The binder covered a surface of strands and loops on a YopX domain-containing protein from Bacillaceae, where hydrophobic and aromatic side chains lay among charged ones. It was a nanobody (VHH) of 122 residues. Every structure here was computed, and each statement about binding was inferred from those structures without any measurement.

Target sequence: MIRKGTYAKYNGKEYRFVDLDDGTVNLVSHNSEENGFIHYDNDIYIKHVNVDTLEETYIINPYAKYKGEIFGVSNAEDGKVLLATSDAELGESFQFNLVDKYFYSKKVDLIEVEIIEDILPYSID

Starting nanobody: QVQLVESGGGLVQAGGSLRLSCAASGRTFLLYDFGWFRQAPGKERDIVAAITDNGFIIYYADSVKGRFTISRDNAKNTVYLQMNSLKPEDTAVYYCNATRKLYDELIELTSWGQGTQVTVSS

Predicted structure:
């Protein structure tokens, strides 16, 4: 599972969240059984909380190293990840698919890549 | 949503240079992809350049490759467009755009600046 975006510690557990920029956030979960989370859409559940209940806040920027090169990375189905680049020479040489006129991507197995996370502080207040 | 204010436009002779700035307000700057777009009178708004939230993926329209450079300075919450070797056909209002996808891409936030005029005289 590729982690990306804003994350916080809340009651000792890590959650992805959406900063509502009004002193509150929506914590995000895919677990329907968590206390105080309500269904939002699809398999997404949210809990609305004040920023002062968050213990730590940070940004995760993920990358994948694949065959000696660095790519953008996101989740895909069935134990795969989606690699991305806007470099046409790199995309063509690694046999990426042109998804739109600006963007090359390729699904690969997670075991074929090294995931690198760049973690940055995020000031919520 | 993020609020955007462009600056740095003006009148310049062909072959000259300008640097556009897009100042972003709010604490969520790091979470946005940014782009520069332009619109000439009577024409559609066209993409010029774009840069992802982490700065890793950068796009340029063919008409500006090698002449324009997009960059972001996360410490200053500012995105730049360095425009070199300007041509009369670069004359347009230039707009800064910020986009962010939320909730596993179910929601897309989009913000636009007010625009800054660039006029390139022959």
């Amino acid at each position: 599972m590729i982690r990306k975006g804003t994350y916080a510690k809340y009651n000792g557990k890590e959650y992805r969240f959406v900063d509502l920029d009004d002193g509150t956030v929506n914590l995000v979960s895919h677990n329907s059984e968590e206390n105080g989370f309500i269904h939002y859409d699809n398999d997404i559940y949210i809990k609305h909380v004040n920023v002062d209940t968050l213990e730590e806040t940070y940004i995760i920027n993920p990358y994948a190293k694949y065959k000696g090169e660095i790519f953008g990375v996101s989740n895909a189905e069935d134990g795969k990840v989606l690699l991305a680049t806007s470099d046409a020479e790199l995309g063509e040489s690694f046999q990426f698919n042109l998804v739109d006129k600006y963007f090359y991507s390729k699904k690969v197995d997670l075991i074929e890549v090294e995931i690198i996370e760049d973690i940055l502080p995020y000031s919520i207040d | 949503q993020v609020q955007l204010v462009e600056s740095g436009g003006g009148l310049v002779q062909a072959g000259g240079s300008l640097r556009l700035s897009c100042a972003a307000s709010g604490r969520t700057f790091l979470l946005y992809d940014f782009g520069w777009f332009r619109q000439a009178p009577g024409k559609e708004r066209d993409i010029v350049a774009a840069i992802t939230d982490n700065g890793f993926i950068i796009y340029y329209a063919d008409s500006v490759k090698g002449r324009f450079t997009i960059s972001r300075d996360n410490a200053k919450n500012t995105v730049y467009l360095q425009m070199n070797s300007l041509k009369p056909e670069d004359t347009a209002v230039y707009y800064c755009n910020a986009t962010r996808k939320l909730y596993d891409e179910l929601i897309e936030l989009t913000s636009w600046g007010q625009g800054t005029q660039v006029t390139v005289s022959s």

Residues were numbered sequentially along each chain, without an antibody numbering scheme. Each variant was built on and compared with the baseline, the best design up to that point.

T28G/L30R changed CDR1, where Thr28 had rested on the target's Asp19 and Leu30 on its Ile59. The pair was predicted to boost binding and became the baseline. Gly28 only grazed the target's Tyr122, while Arg30 lay against its Leu120. The binder's Gln1 and Arg100 gained hydrogen bonds to Asp21 and Thr6, respectively. Glycine's flexibility or arginine's reach may have helped the loop settle.

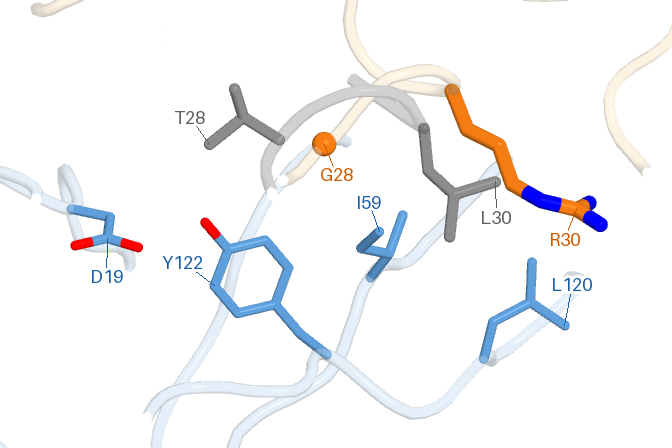
T28G/L30R with the old side chains in gray, the new in orange, and target residues Asp19, Ile59, Leu120 and Tyr122 in blue. These views use one predicted model apiece and draw its polar contacts as dashes; the description keeps to bonds found in a majority of the models.

N54I/F56I/Y59I put three isoleucines into CDR2. Asn54 had brushed the target's Pro62 and Gly72, Phe56 had covered its Tyr63, Ile70, Phe71 and Gly72, and Tyr59 had leaned on its Tyr102. By the model, this variant was far less likely to bind. It could not be placed reliably on the target, so no contacts showed which mutation mattered.

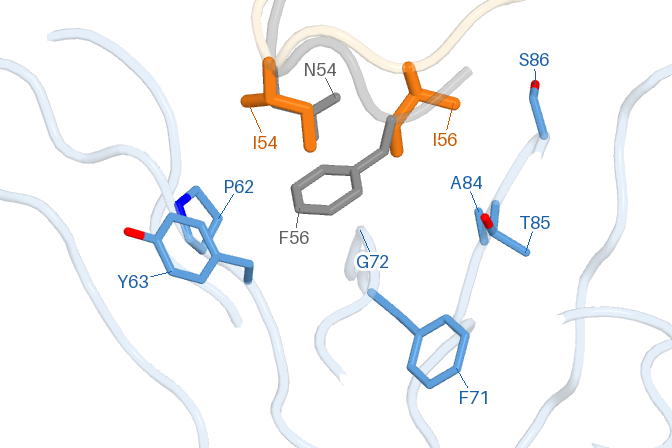
F56I and N54I laid onto the baseline's pose, near target residues Pro62, Tyr63, Phe71 and Gly72.

T99S/L106V shortened two CDR3 side chains. Thr99 had no lasting contact, whereas Leu106 sat against the target's Tyr40, Asp41 and Ile44. The mutations were predicted to diminish binding sharply. Ser99 made no steady contact either, Val106 kept only Asp41, and some CDR1 contacts were lost. Valine may have been too short for this patch, though an effect of Ser99 on loop shape was also possible.

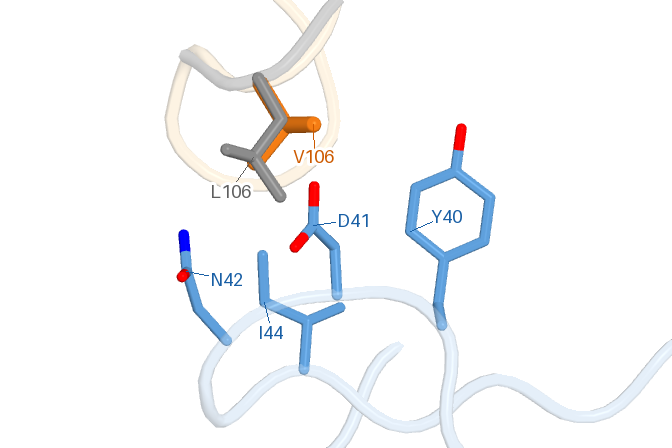
L106V beside target residues Tyr40, Asp41, Asn42 and Ile44.

N54F/F56W enlarged the lightly engaged Asn54 and the Phe56 that lay across the target's Tyr63 and Ile70 to Gly72. The result was less likely to bind, by the model. Phe54 packed against the target's Asn61, Pro62 and Gly72, but Trp56 held only Phe71 and lost a backbone hydrogen bond to Ser86. Two bulky rings so close together may have crowded the loop.

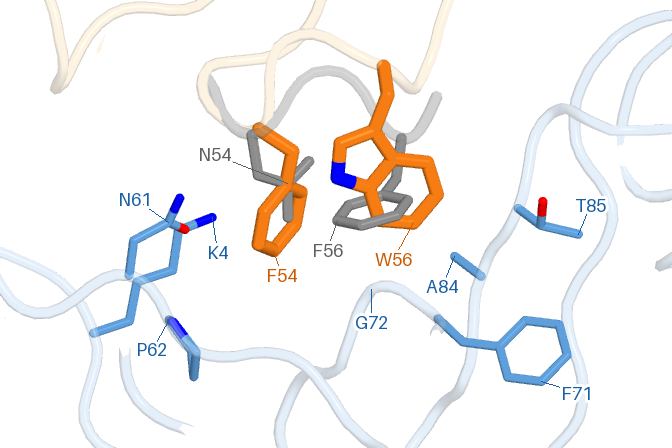
N54F/F56W among target residues Asn61, Pro62, Phe71 and Gly72.

N54Y/Y103S/D104E combined another change at Asn54 with two in CDR3. Tyr103 had nestled among the target's Val18, Val28, Tyr40, Ile44 and Ile46 and hydrogen-bonded to its Asn26. Asp104 had formed a salt bridge with the target's Arg16 and a hydrogen bond with its His30. Predicted binding was greatly diminished, and no dependable pose emerged. Serine could hardly have filled the ring's hydrophobic site, although the other mutations may have contributed.

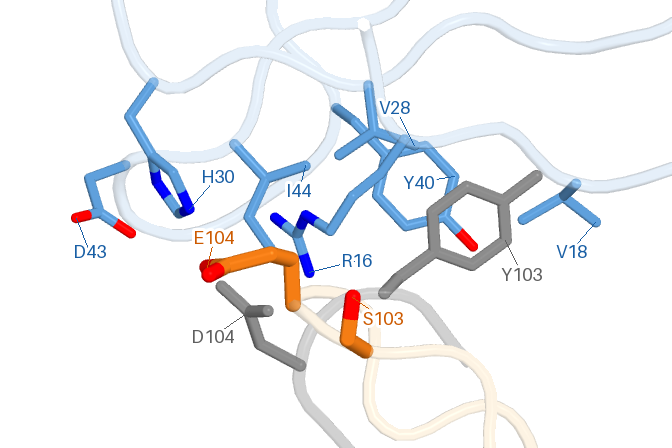
Y103S and D104E laid onto the baseline's pose, near target residues Arg16, Val18, Val28, His30 and Tyr40.

G55A/L102V altered Gly55 in CDR2, which had no steady contact, and Leu102 in CDR3, which touched the target's Val18. The model made this variant more likely to bind, and it became the baseline. Ala55 stayed off the target and Val102 kept Val18. The binder's Tyr103 added packing against Asn26, while its Leu106 lost Ile44. These small shifts did not explain the gain, which may have come from more constrained loops.

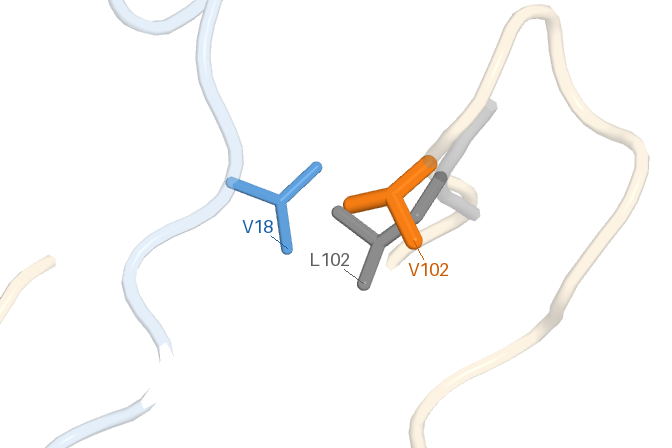
L102V next to the target's Val18.

R27Y/L106K replaced CDR1's Arg27, which formed salt bridges with the target's Asp19 and Asp21 and lay along its Tyr122 and Ile124. It also replaced Leu106, then against the target's Tyr40 and Asp41. This variant was much less likely to bind, by the model. Tyr27 moved to the target's Asp125, and Lys106 touched only Ile44. Losing the positive charge beside the two aspartates was a plausible cost, as was losing leucine's packing.

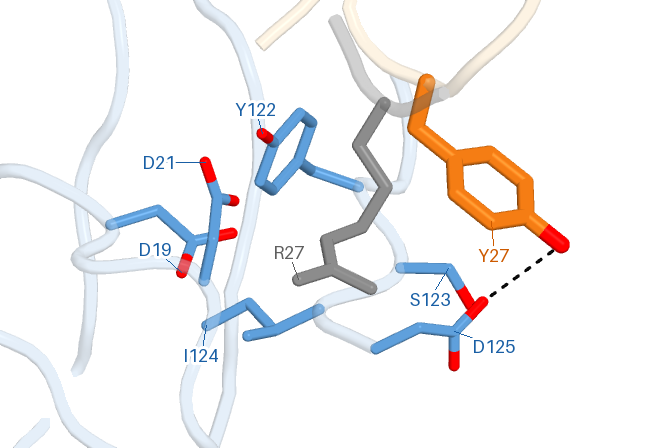
R27Y with target residues Asp19, Asp21 and Tyr122 to Asp125.

I57V/R100A trimmed CDR2's Ile57, which packed against the target's Ala84, Tyr102 and Phe103, and CDR3's Arg100, which hydrogen-bonded to its Thr6. The pair was predicted to diminish binding. Val57 was left with a backbone hydrogen bond to Ser86, and Ala100 had no steady partner. The binder's Arg30 and Asn54 gained hydrogen bonds, but these apparently did not offset the losses, which extended to packing by its Leu31 and Phe56.

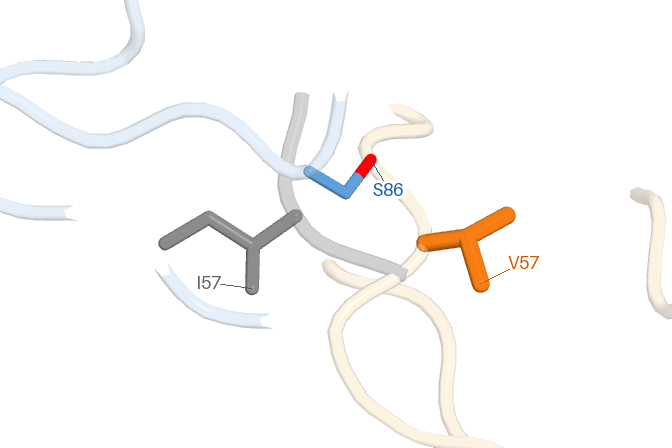
I57V by the target's Ser86, with the baseline binder laid onto the variant's pose.

D53W/R100H exchanged CDR2's Asp53, the salt-bridge partner of the target's Lys4, along with the Arg100 that bonded to Thr6. The model predicted a steep drop in binding. Trp53 spread over the target's Lys4, Asn61 and Pro62, while His100 made no lasting contact. Added bulk seemed a poor substitute for the two polar interactions.

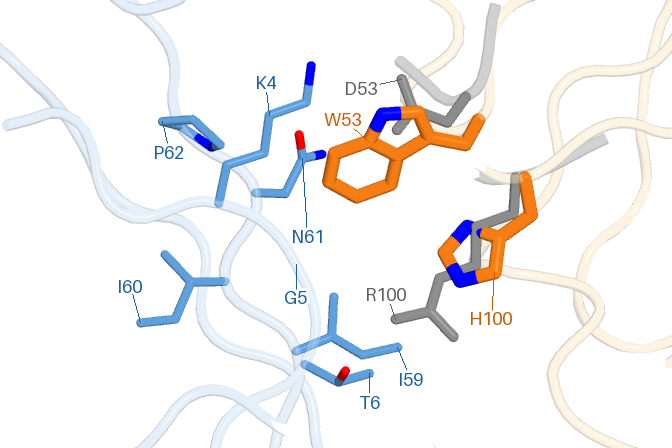
D53W/R100H near target residues Lys4, Thr6, Asn61 and Pro62.

T52D/F56I/I107L changed Thr52 in CDR2, which had no steady contact, and Ile107 in CDR3, which skimmed the target's Tyr40. It also changed Phe56, still spanning the target's Tyr63 and Ile70 to Gly72. Together the mutations were predicted to boost binding, and all three entered the baseline. Asp52 and Leu107 stayed as peripheral as their predecessors. Ile56 kept Phe71, Gly72 and a backbone hydrogen bond to Ser86. The binder's Asp53 and Asn54 now hydrogen-bonded to the target's Asn61, and Asn54 also to the backbone of Pro62. CDR2 may have seated better for polar contacts, and F56I alone seemed unlikely to explain the earlier N54I/F56I/Y59I result.

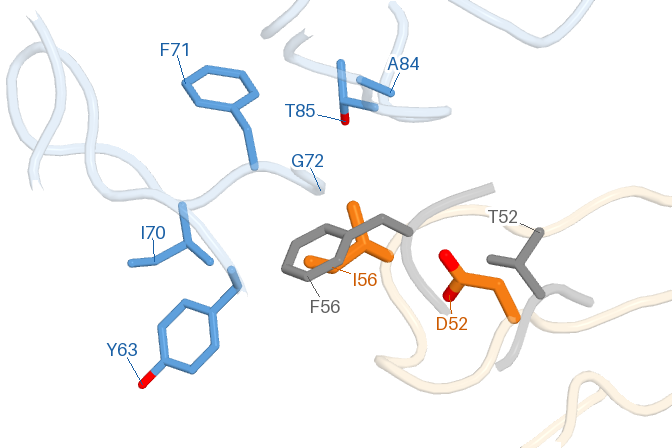
F56I and T52D with target residues Tyr63, Ile70, Phe71 and Gly72.

L31I/Y103H altered CDR1's Leu31, which lay on the target's Gly5, Thr6 and Ile59, and Tyr103 in its hydrophobic site. By the model, the variant was far less likely to bind. Ile31 lost Gly5, and His103 retained only Tyr40, with no bond to Asn26. The smaller, more polar ring probably filled the site poorly.

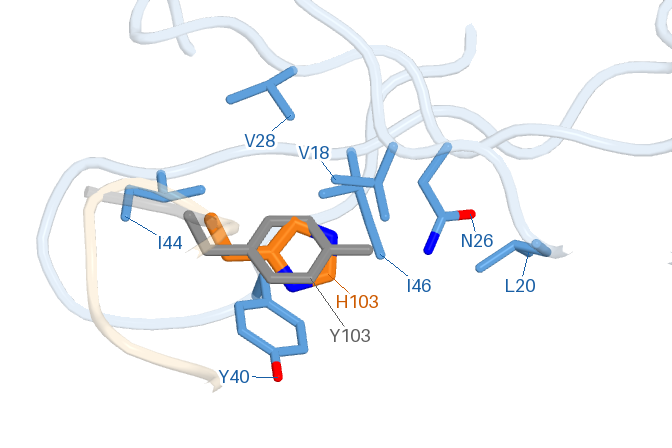
Y103H among target residues Val18, Asn26, Val28, Tyr40, Ile44 and Ile46.

L31V/Y103D revisited the same two residues, Leu31 by the target's Thr6 and Tyr103 between its valines and isoleucines. These mutations were predicted to diminish binding severely. Val31 kept Gly5 and Ile59 but lost Thr6. Asp103 gave up the hydrophobic contacts for a salt bridge with the target's Arg16, which apparently could not make up for the vacated site.

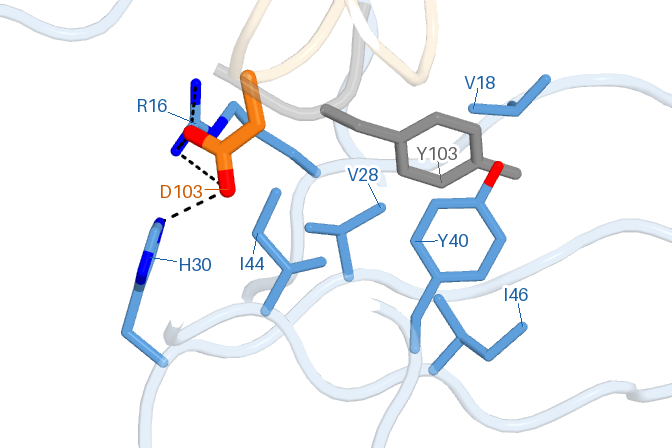
Y103D with target residues Arg16, Val18, Val28, Tyr40 and Ile44.

I57L/I58R/L106P involved both CDR2 and CDR3. Ile57 had touched the target's Ala84, Thr85, Tyr102 and Phe103, Ile58 had bonded through its backbone to Ser86, and Leu106 had met Asp41, Asn42 and Ile44. Binding became much less likely, by the model. Leu57 lost both aromatic partners and Pro106 had no steady contact, while Arg58 preserved the backbone bond. The lost packing was the likelier cause, and proline may also have distorted CDR3.

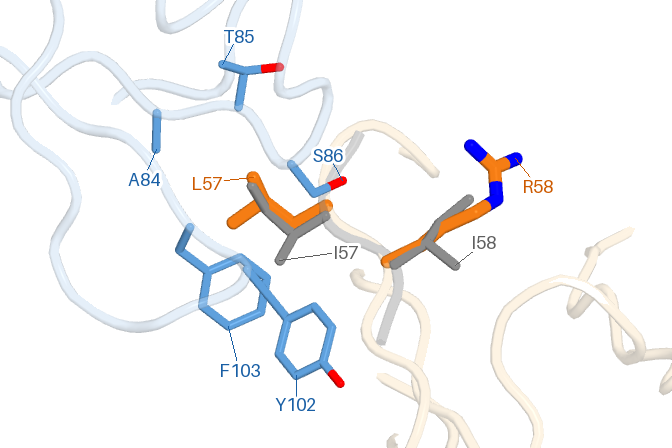
I57L and I58R beside target residues Ala84, Thr85, Ser86, Tyr102 and Phe103.

R27S/D104Y removed two charges. Arg27 had paired with the target's Asp19 and Asp21, and Asp104 with its Arg16, although Asp104 also sat near the like-charged Asp43. The prediction was diminished binding. Ser27 touched the target's Tyr122 and bonded to the backbone of Ser123, while Tyr104 lay across its Arg16, Val28, Ser29, His30 and Ile44. Broader packing and relief from repulsion seemingly fell short of replacing the salt bridges.

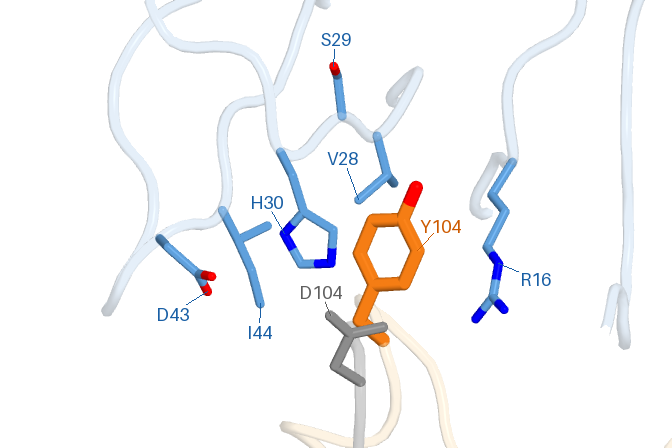
D104Y with target residues Arg16, Val28, Ser29, His30, Asp43 and Ile44.

I58E/Y103R placed charges at Ile58, whose backbone bonded to the target's Ser86, and at Tyr103, whose ring packed against its Val18 and neighbors. The model rated this variant far less likely to bind and found no trustworthy pose. Arginine was presumably ill suited to the hydrophobic site, though Glu58 could not be ruled out.

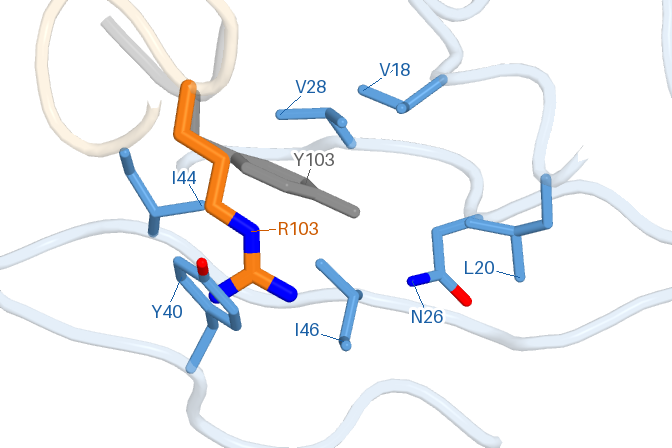
Y103R laid onto the baseline's pose, among target residues Val18, Asn26, Val28, Tyr40, Ile44 and Ile46.

R27M/L106F substituted Arg27, partner of the target's Asp19 and Asp21, and Leu106, which lay on its Asp41, Asn42 and Ile44. The pair was predicted to diminish binding. Met27 packed against the target's Tyr122 and Ser123, and Phe106 against Tyr40 and Asp41. Methionine had much of arginine's length but could form no salt bridge, again suggesting that the charge mattered.

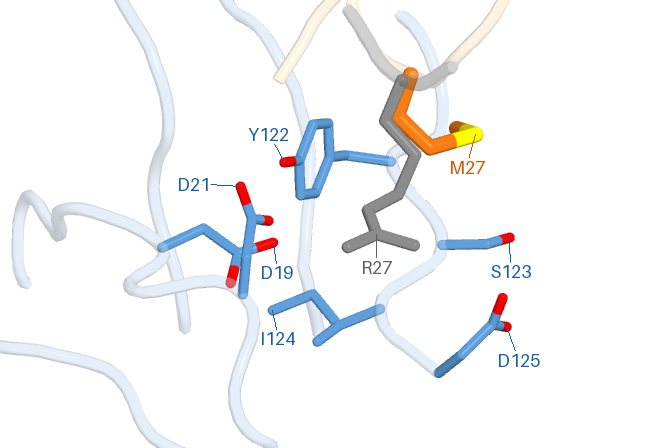
R27M near target residues Asp19, Asp21, Tyr122 and Ser123.

The best design overall carried T28G/L30R/T52D/G55A/F56I/L102V/I107L. By the model, it was far more likely to bind than the starting nanobody, and its interface was predicted with confidence. In it, Arg30 also formed a salt bridge with the target's Asp118.

Final nanobody: QVQLVESGGGLVQAGGSLRLSCAASGRGFRLYDFGWFRQAPGKERDIVAAIDDNAIIIYYADSVKGRFTISRDNAKNTVYLQMNSLKPEDTAVYYCNATRKVYDELLELTSWGQGTQVTVSS

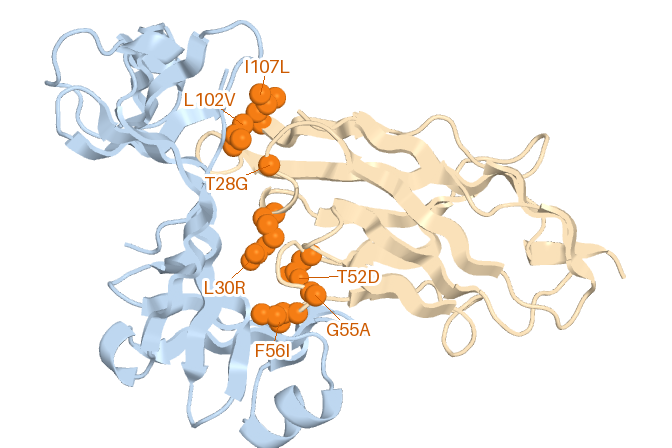
The whole final complex, with the target in pale blue, the binder in pale orange, and side chains that differ from the start as orange spheres.

Because mutations always came in groups, the preferences at single positions remained inferences. The predictions most consistently favored tyrosine at binder position 103, filling the target's Val18/Val28/Tyr40/Ile44/Ile46 site and bonding to Asn26. They also favored complementary charges: binder Arg27 against the target's Asp19 and Asp21, Arg30 near Asp118, Asp53 against Lys4, and Asp104 against Arg16. Polar contacts came from binder Asn54 to the target's Asn61 and Pro62, from Arg100 to Thr6, and from the CDR2 backbone to Ser86.

Elsewhere the predictions favored medium-sized aliphatic side chains: binder Leu31 on the target's Ile59, Ile56 on Phe71, Ile57 on Tyr102 and Phe103, Val102 on Val18, and Leu106 by Asp41 and Ile44. They disfavored variants with small or charged residues at binder position 103, large rings at 53 or 54, any tested replacement for Leu106, or salt bridges traded for bulk.